Side-chain swaps in a minibinder against an HTH arsR-type domain

The target was an HTH arsR-type domain-containing protein from the Terrabacteria group.

Target sequence: MYDNDDLTRILAATSDPVRLEIIFLLDHGDKMNVGQISSHFRLSRPAISHHLKVLKDAGVVRSEKSGQEIFYWLNFERVVLALRALADKIERNYLPYKTRE

Starting binder sequence: MKEKLEQLIQVLVDLAESQGEKVDVEKNDFFGAEPDDSGNPIVVIDEKFYKKLQKSKYKEKFEKLAKELNLVLVDEYEDHVVFESTILWKDVQ

In silico complex, binder last:
């Protein structure tokens, strides 16, 4: 069960266009390092590293050091469960109020 | 304020070039600038490059320009540092 603070952190982290595109690069389950991710953007490597830091702090991505590199991947369950819980809550509560009139 | 940011970025370019690097301001391994949600600049700098800046002859000019832009070091991470402006340009005008 997600509380509002968890949902807010996930939504805030995913609301940036660059961070959303990073999520879509990772949505196949692949692990990617900063160089691989940054090759898809016209942004500096430090800027991409900072976007990844924001995503990681919100729990949207995970990371692991392997040798000299850090690899990132999508925390699929956290993201999907939070978004689905929001959608389910809105759907469950919306119709009774709209159809009573 | 845009001209001051361009001067600050040029200091970072000058440092990189002094190290033998050719730098594309928009896509490089050392630094970048982008607006925050309010349209104010944030400047992100690679941690190793930032340490080189702090030991270089460019340090004083960088700090002077950062102060004029009200760019404050707000975060230091293992691989990068973040400067953010805290005063809107138009509020001074």
């Amino acid at each position: 069960m997600y509380d509002n603070d968890d949902l807010t952190r996930i939504l805030a982290a995913t609301s940036d266009p660059v961070r959303l595109e990073i999520i879509f690069l990772l949505d196949h389950g692949d692990k990617m390092n900063v160089g691989q991710i940054s090759s898809h953007f016209r942004l500096s490597r430090p800027a991409i590293s900072h976007h990844l830091k924001v995503l990681k702090d919100a729990g949207v991505v995970r990371s692991e050091k392997s040798g000299q590199e850090i690899f990132y991947w999508l925390n699929f369950e956290r993201v999907v469960l939070a978004l689905r819980a929001l959608a389910d809550k809105i759907e469950r509560n919306y119709l009774p109020y709209k159809t009573r009139e | 304020m845009k001209e001051k940011l361009e001067q600050l970025i040029q200091v970072l370019v000058d440092l990189a070039e002094s190290q033998g690097e050719k730098v594309d301001v928009e896509k490089n391994d050392f630094f970048g600038a982008e607006p925050d949600d309010s349209g104010n600049p944030i400047v992100v700098i690679d941690e190793k490059f930032y340490k080189k800046l702090q030991k270089s002859k460019y340090k004083e000019k960088f700090e002077k320009l950062a102060k004029e832009l009200n760019l404050v070091l707000v975060d230091e991470y293992e691989d990068h540092v973040v400067f953010e402006s805290t005063i809107l340009w138009k509020d001074v005008q």

All structures and binding changes were computed predictions, not measurements.

The first binder mutant combined Glu26Tyr and Tyr77Arg. Glu26 had formed a salt bridge with target Arg42 and a backbone hydrogen bond with target Ser44, while Tyr77 lay against target His50 and Lys53. The mutant was predicted to associate far less readily than the parent sequence and was dropped. It could not be placed reliably, perhaps partly because Arg77 brought positive charge near target Lys53.

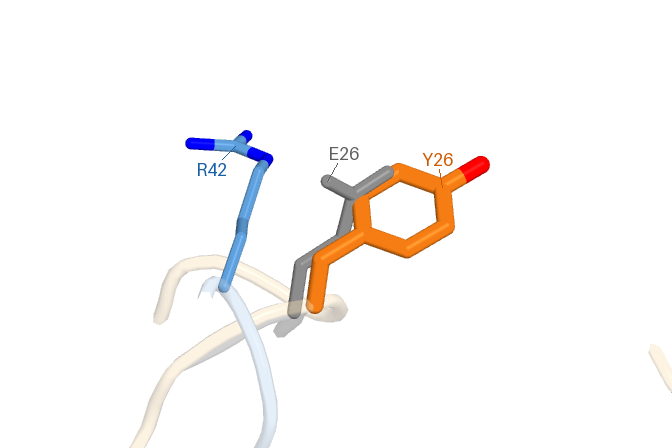
Glu26Tyr beside target Arg42, with the old side chain gray, the new one orange and target residues blue. These views use one predicted model apiece and draw its polar contacts as dashes; the description keeps to bonds found in a majority of the models.

Asp29Asn and Asp46Gln replaced acids that grazed the target, Asp29 at Arg45 and Pro46, and Asp46 at Pro46. The pair seemed to hurt predicted binding severely and was discarded. No dependable complex emerged. Both swaps removed negative charge near target Arg45, suggesting an electrostatic loss.

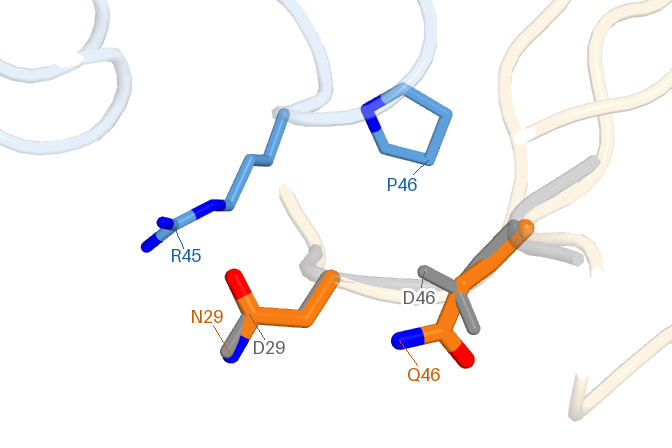
Asp29Asn and Asp46Gln with target Arg45 and Pro46.

Lys27Tyr was paired with Tyr77Ser. Lys27 had hydrogen-bonded to the target backbone at Ser38 and Phe41 and rested on its Arg42 and Leu43, while Tyr77 covered target His50 and Lys53. With these installed, the binder was expected to prove far inferior, and the parent sequence stayed. The binding mode became uncertain, possibly because tyrosine could not mimic lysine's flexible reach to backbone carbonyls.

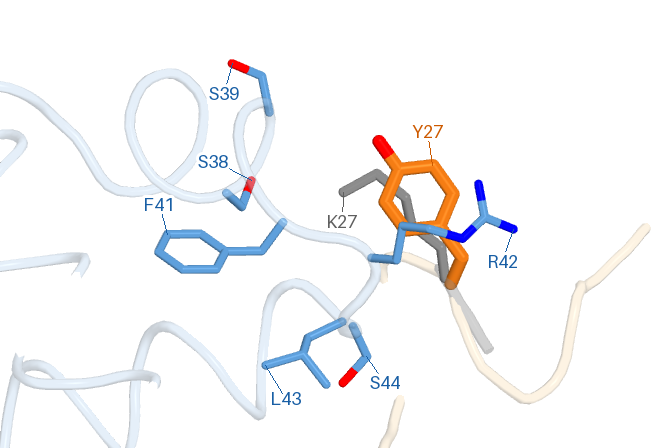
Lys27Tyr with target Ser38, Ser39 and Phe41 through Ser44.

Glu26Pro and Glu34Met removed a loop glutamate bridging to target Arg42 and a strand glutamate hydrogen-bonded to target His51. Predicted recognition of the target was better, and this mutant became the parent sequence. Pro26 lost the salt bridge but kept the backbone bond to target Ser44. Met34 lay across target Ala47, His50 and His51, and binder Val44 gained contact with that alanine. A stiffer loop, added nonpolar packing or both may have helped.

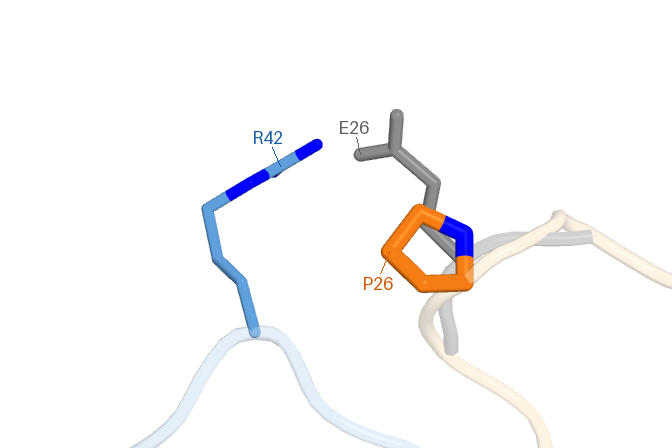
Glu26Pro beside target Arg42.

The next mutant carried Lys27Thr, Met34Leu, Val44Met and His80Trp. Lys27 had gripped the target backbone, Met34 and Val44 had covered the patch around target Ala47, and His80 had touched target Ser49 and hydrogen-bonded to target His50. It was predicted to associate far less readily and was not kept. Its position on the target was unresolved. Threonine was probably too short for lysine's bonds, and the larger residues may have crowded the interface.

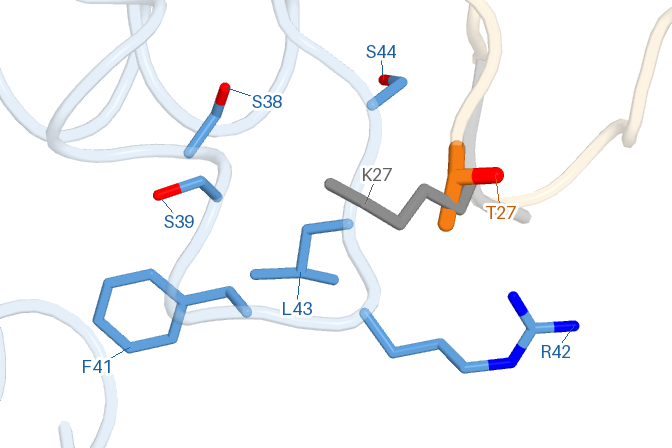
Lys27Thr with target Ser38, Ser39 and Phe41 through Ser44.

Tyr77Asp and His80Ile changed a loop tyrosine resting on target Lys53 and the strand histidine beside target Ser49 and His50. Together they seemed to help predicted binding and were carried forward. Asp77 formed a salt bridge with target Lys53, and Ile80 fitted against target Pro46, Ser49 and His50. Binder Asp75 and Asp79 gained salt bridges to target Lys53 and Arg45, respectively, and the Asp29 backbone bonded to that arginine, although binder Val82 left target His50. Better charge matching and a snugger nonpolar fit were both plausible causes.

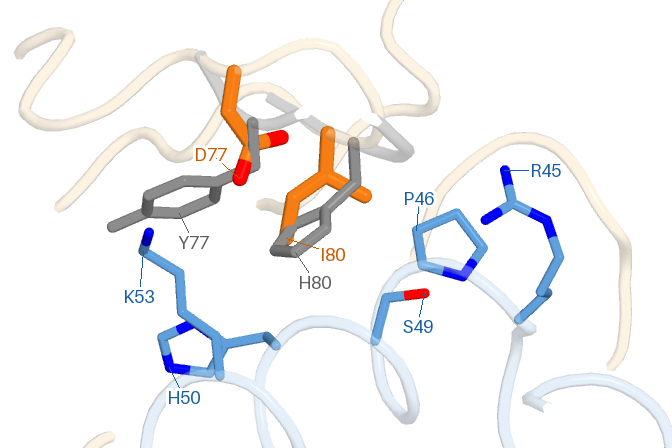
His80Ile and Tyr77Asp with target Arg45, Pro46, Ser49, His50 and Lys53.

Glu21Phe and Thr86Ser altered loop residues with no lasting target contact. With both installed, the binder was expected to prove about equivalent, so the parent sequence remained. Neither new residue engaged the target, which probably explained the tolerance.

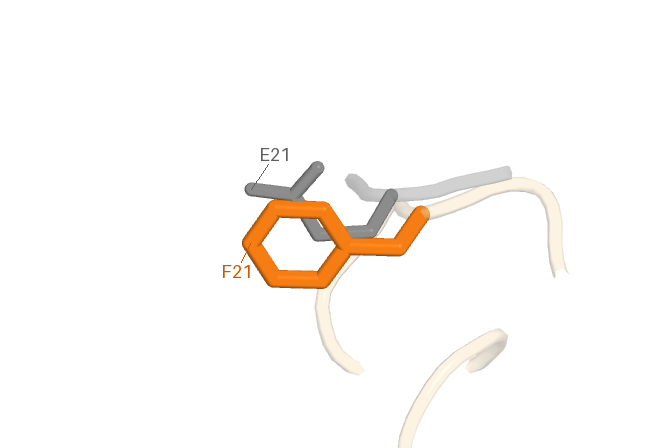
Glu21Phe, with no target residue close enough to draw.

Phe83Tyr and Lys90Glu changed a strand residue and a loop residue, both off the interface. Predicted recognition was essentially intact, and the swaps were not retained. The added hydroxyl and reversed charge found no steady target partner.

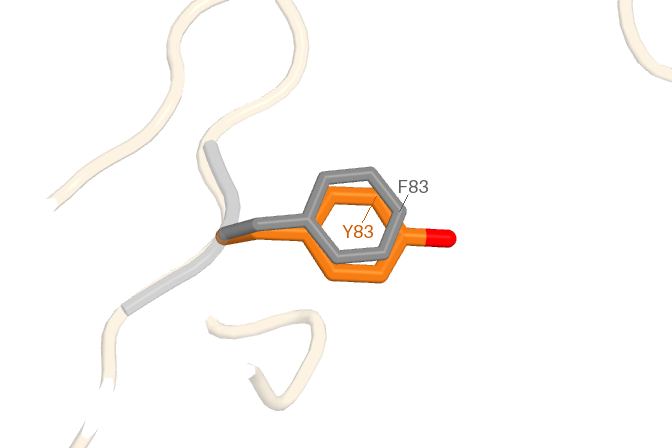
Phe83Tyr, with no target residue in range.

Pro41Phe, Thr86Ser, Leu88Lys and Lys90Glu replaced one strand residue and three loop residues, none in steady contact with the target. This mutant was predicted to associate more readily and became the parent sequence. The new residues made no steady contacts either, so contacts did not explain the gain. An effect on the binder's own fold was possible, but no single swap could be credited.

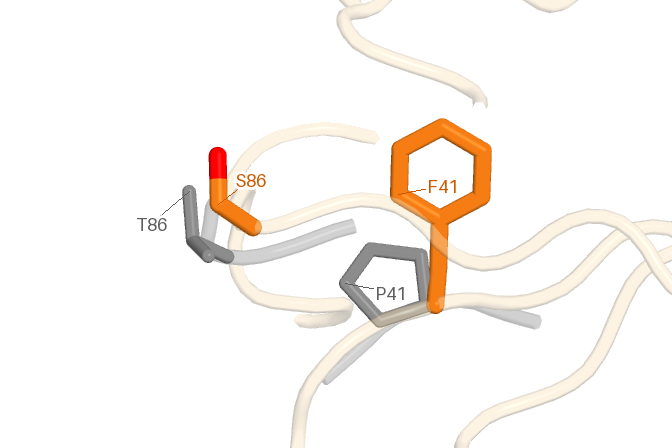
Pro41Phe and Thr86Ser, with no target residue near enough to show.

Asp29Ser, Met34His, Asp37Pro and Glu78Ser came next. The Asp29 backbone had bonded to target Arg45, and Met34 had spanned target Ala47, His50 and His51. Asp37 had paired with target Arg19 while close to the like-charged target Asp16, and Glu78 had paired with target Lys65. The set seemed to hurt predicted binding and was dropped. Ser29 and Pro37 only brushed the target, Ser78 lost contact, and His34 kept only target Ala47. Lost salt bridges and packing probably outweighed binder Val82's return to target His50.

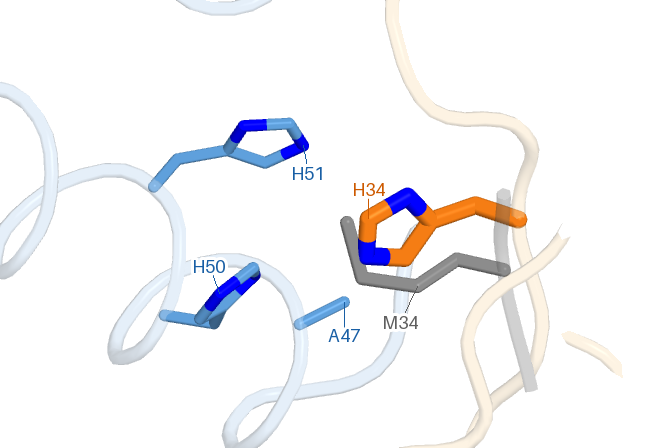
Met34His with target Ala47, His50 and His51.

Phe31Glu, Ile42Val, Ile45Glu and Asp79Ala were combined. The Phe31 backbone had bonded to target Ser44, Ile42 had leaned on target His50, Ile45 had skimmed target Pro46, and Asp79 had engaged target Arg45 and Ser49. With these installed, the binder was expected to prove far inferior, and the parent sequence stood. No trustworthy arrangement was found. Alanine could not supply the aspartate's polar bonds, and charges at hydrophobic strand positions may have unsettled the fold.

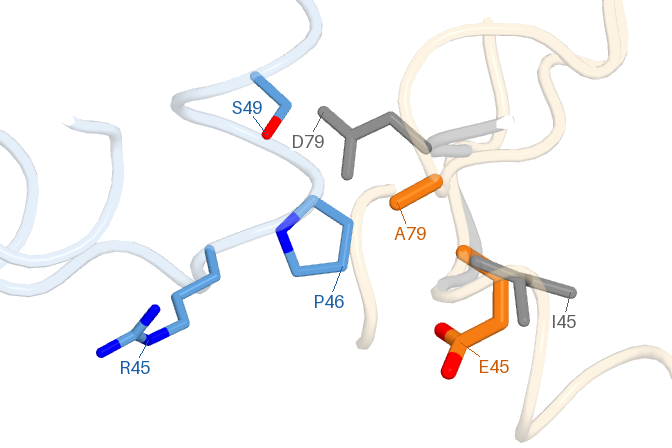
Asp79Ala and Ile45Glu with target Arg45, Pro46 and Ser49.

Glu21Phe was tried with Val72Thr, a strand swap, both at sites lacking stable target contact. Predicted recognition was about unchanged, and neither was kept. The replacements also stayed clear of the target, which likely made their polarity unimportant.

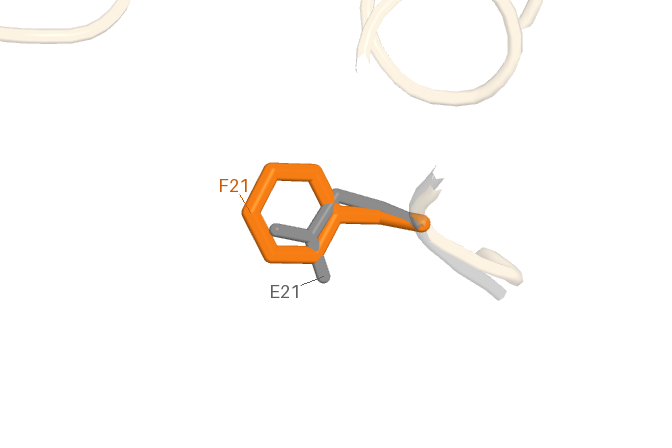
Glu21Phe, with no target residue within drawing distance.

Phe83Tyr and Glu84Gln changed adjacent strand residues outside the interface. The mutant was predicted to associate about as readily as the parent sequence, which remained in place. Both swaps roughly preserved shape and added no steady contact.

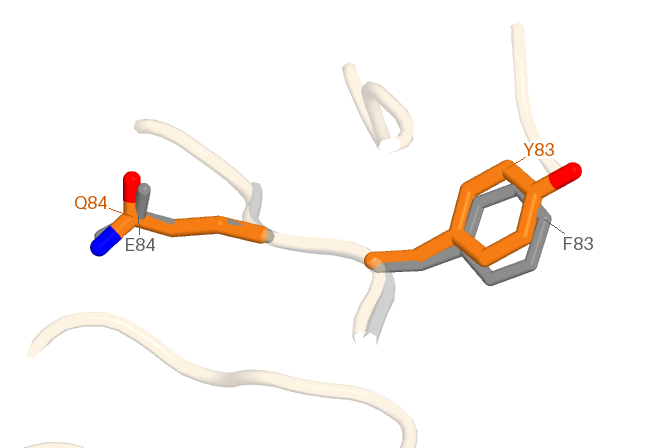
Phe83Tyr and Glu84Gln, with no target residue close enough to appear.

Asp36Asn and Glu47Asn neutralized a strand acid and a helix acid, neither with a steady target partner. They seemed to matter little for predicted binding and were set aside. The asparagines were likewise unengaged, suggesting that the placement of acids mattered more than their number.

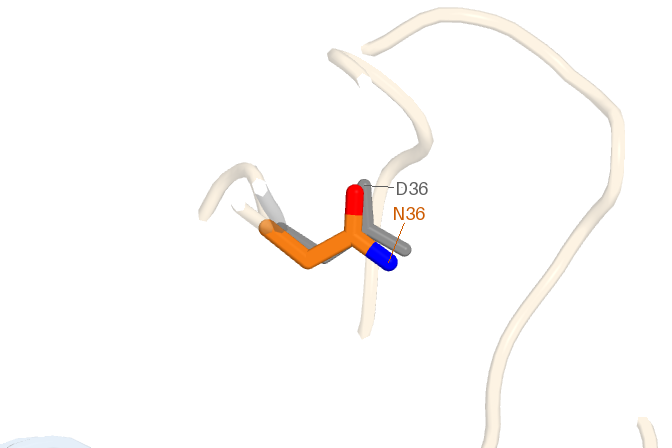
Asp36Asn, with no target residue near enough to draw.

Another mutant joined Pro26Gln, Lys27Leu, Asp37Glu and Glu78Ala. Pro26 and Lys27 had bonded to the target backbone, while Asp37 and Glu78 had paired with target Arg19 and Lys65, respectively. With these installed, the binder was expected to prove far inferior, and they were dropped. Gln26 and Glu37 preserved their predecessors' bonds. Leu27 lay on target Arg42 and Leu43 without lysine's hydrogen bonds, and Ala78 lost the salt bridge. These losses were the likeliest causes.

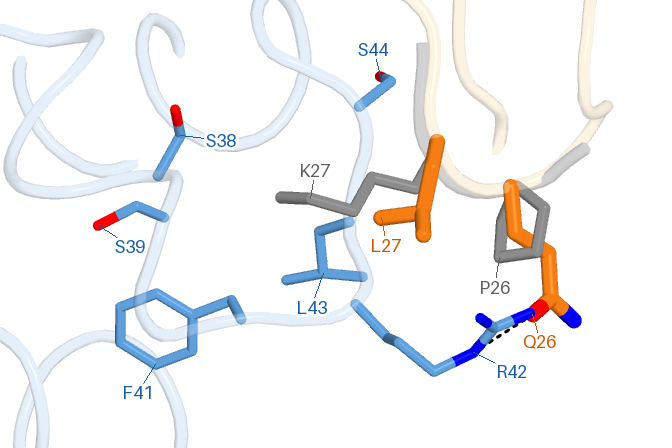
Lys27Leu and Pro26Gln with target Ser38, Ser39 and Phe41 through Ser44.

Pro26Glu was combined with Ile80Phe. Pro26 had made the backbone bond to target Ser44, and Ile80 had sat against target Pro46, Ser49 and His50. Predicted recognition was poorer, and the parent sequence was retained. Glu26 restored the salt bridge to target Arg42, but Phe80 traded target Pro46 for Lys53. Binder Asp46 and Asp79 lost their salt bridges to target Arg45, and binder Val44 left target Ala47. The bulky ring may have displaced this region, although a more flexible loop could also have contributed.

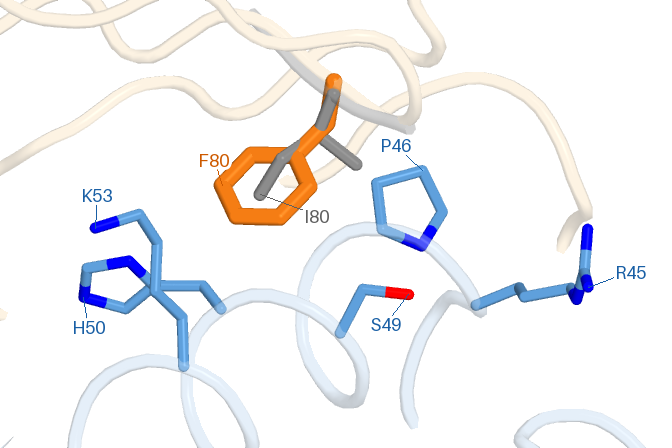
Ile80Phe with target Arg45, Pro46, Ser49, His50 and Lys53.

The best design carried Glu26Pro, Glu34Met, Pro41Phe, Tyr77Asp, His80Ile, Thr86Ser, Leu88Lys and Lys90Glu. It was predicted to bind far better than the starting binder, with a confidently modelled interface.

Final binder sequence: MKEKLEQLIQVLVDLAESQGEKVDVPKNDFFGAMPDDSGNFIVVIDEKFYKKLQKSKYKEKFEKLAKELNLVLVDEDEDIVVFESSIKWEDVQ

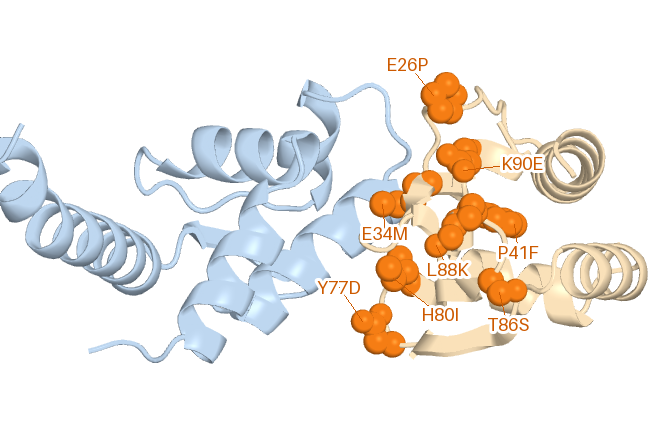
The final complex, with the target pale blue, the binder pale orange and side chains differing from the start as orange spheres.

Because swaps were always tested in groups, individual preferences were inferred. The predictions favored a binder whose backbone at positions 26, 28, 29 and 31 hydrogen-bonded to target Ser44 and Arg45, with proline at 26 and lysine at 27 reaching the target backbone at Ser38 and Phe41. They favored medium-sized nonpolar side chains (Met34, Ile42, Val44 and Ile80) over the target patch of Pro46, Ala47, His50 and His51. Around it, they favored acids facing the target's basic residues: Asp46 and Asp79 at Arg45, Asp75 and a nearby Asp77 at Lys53, Glu78 at Lys65, and Asp37 at Arg19. The predictions argued against combinations that replaced Lys27, removed acids from those sites, put a large aromatic at 80 or introduced charge at strand positions 31 and 45.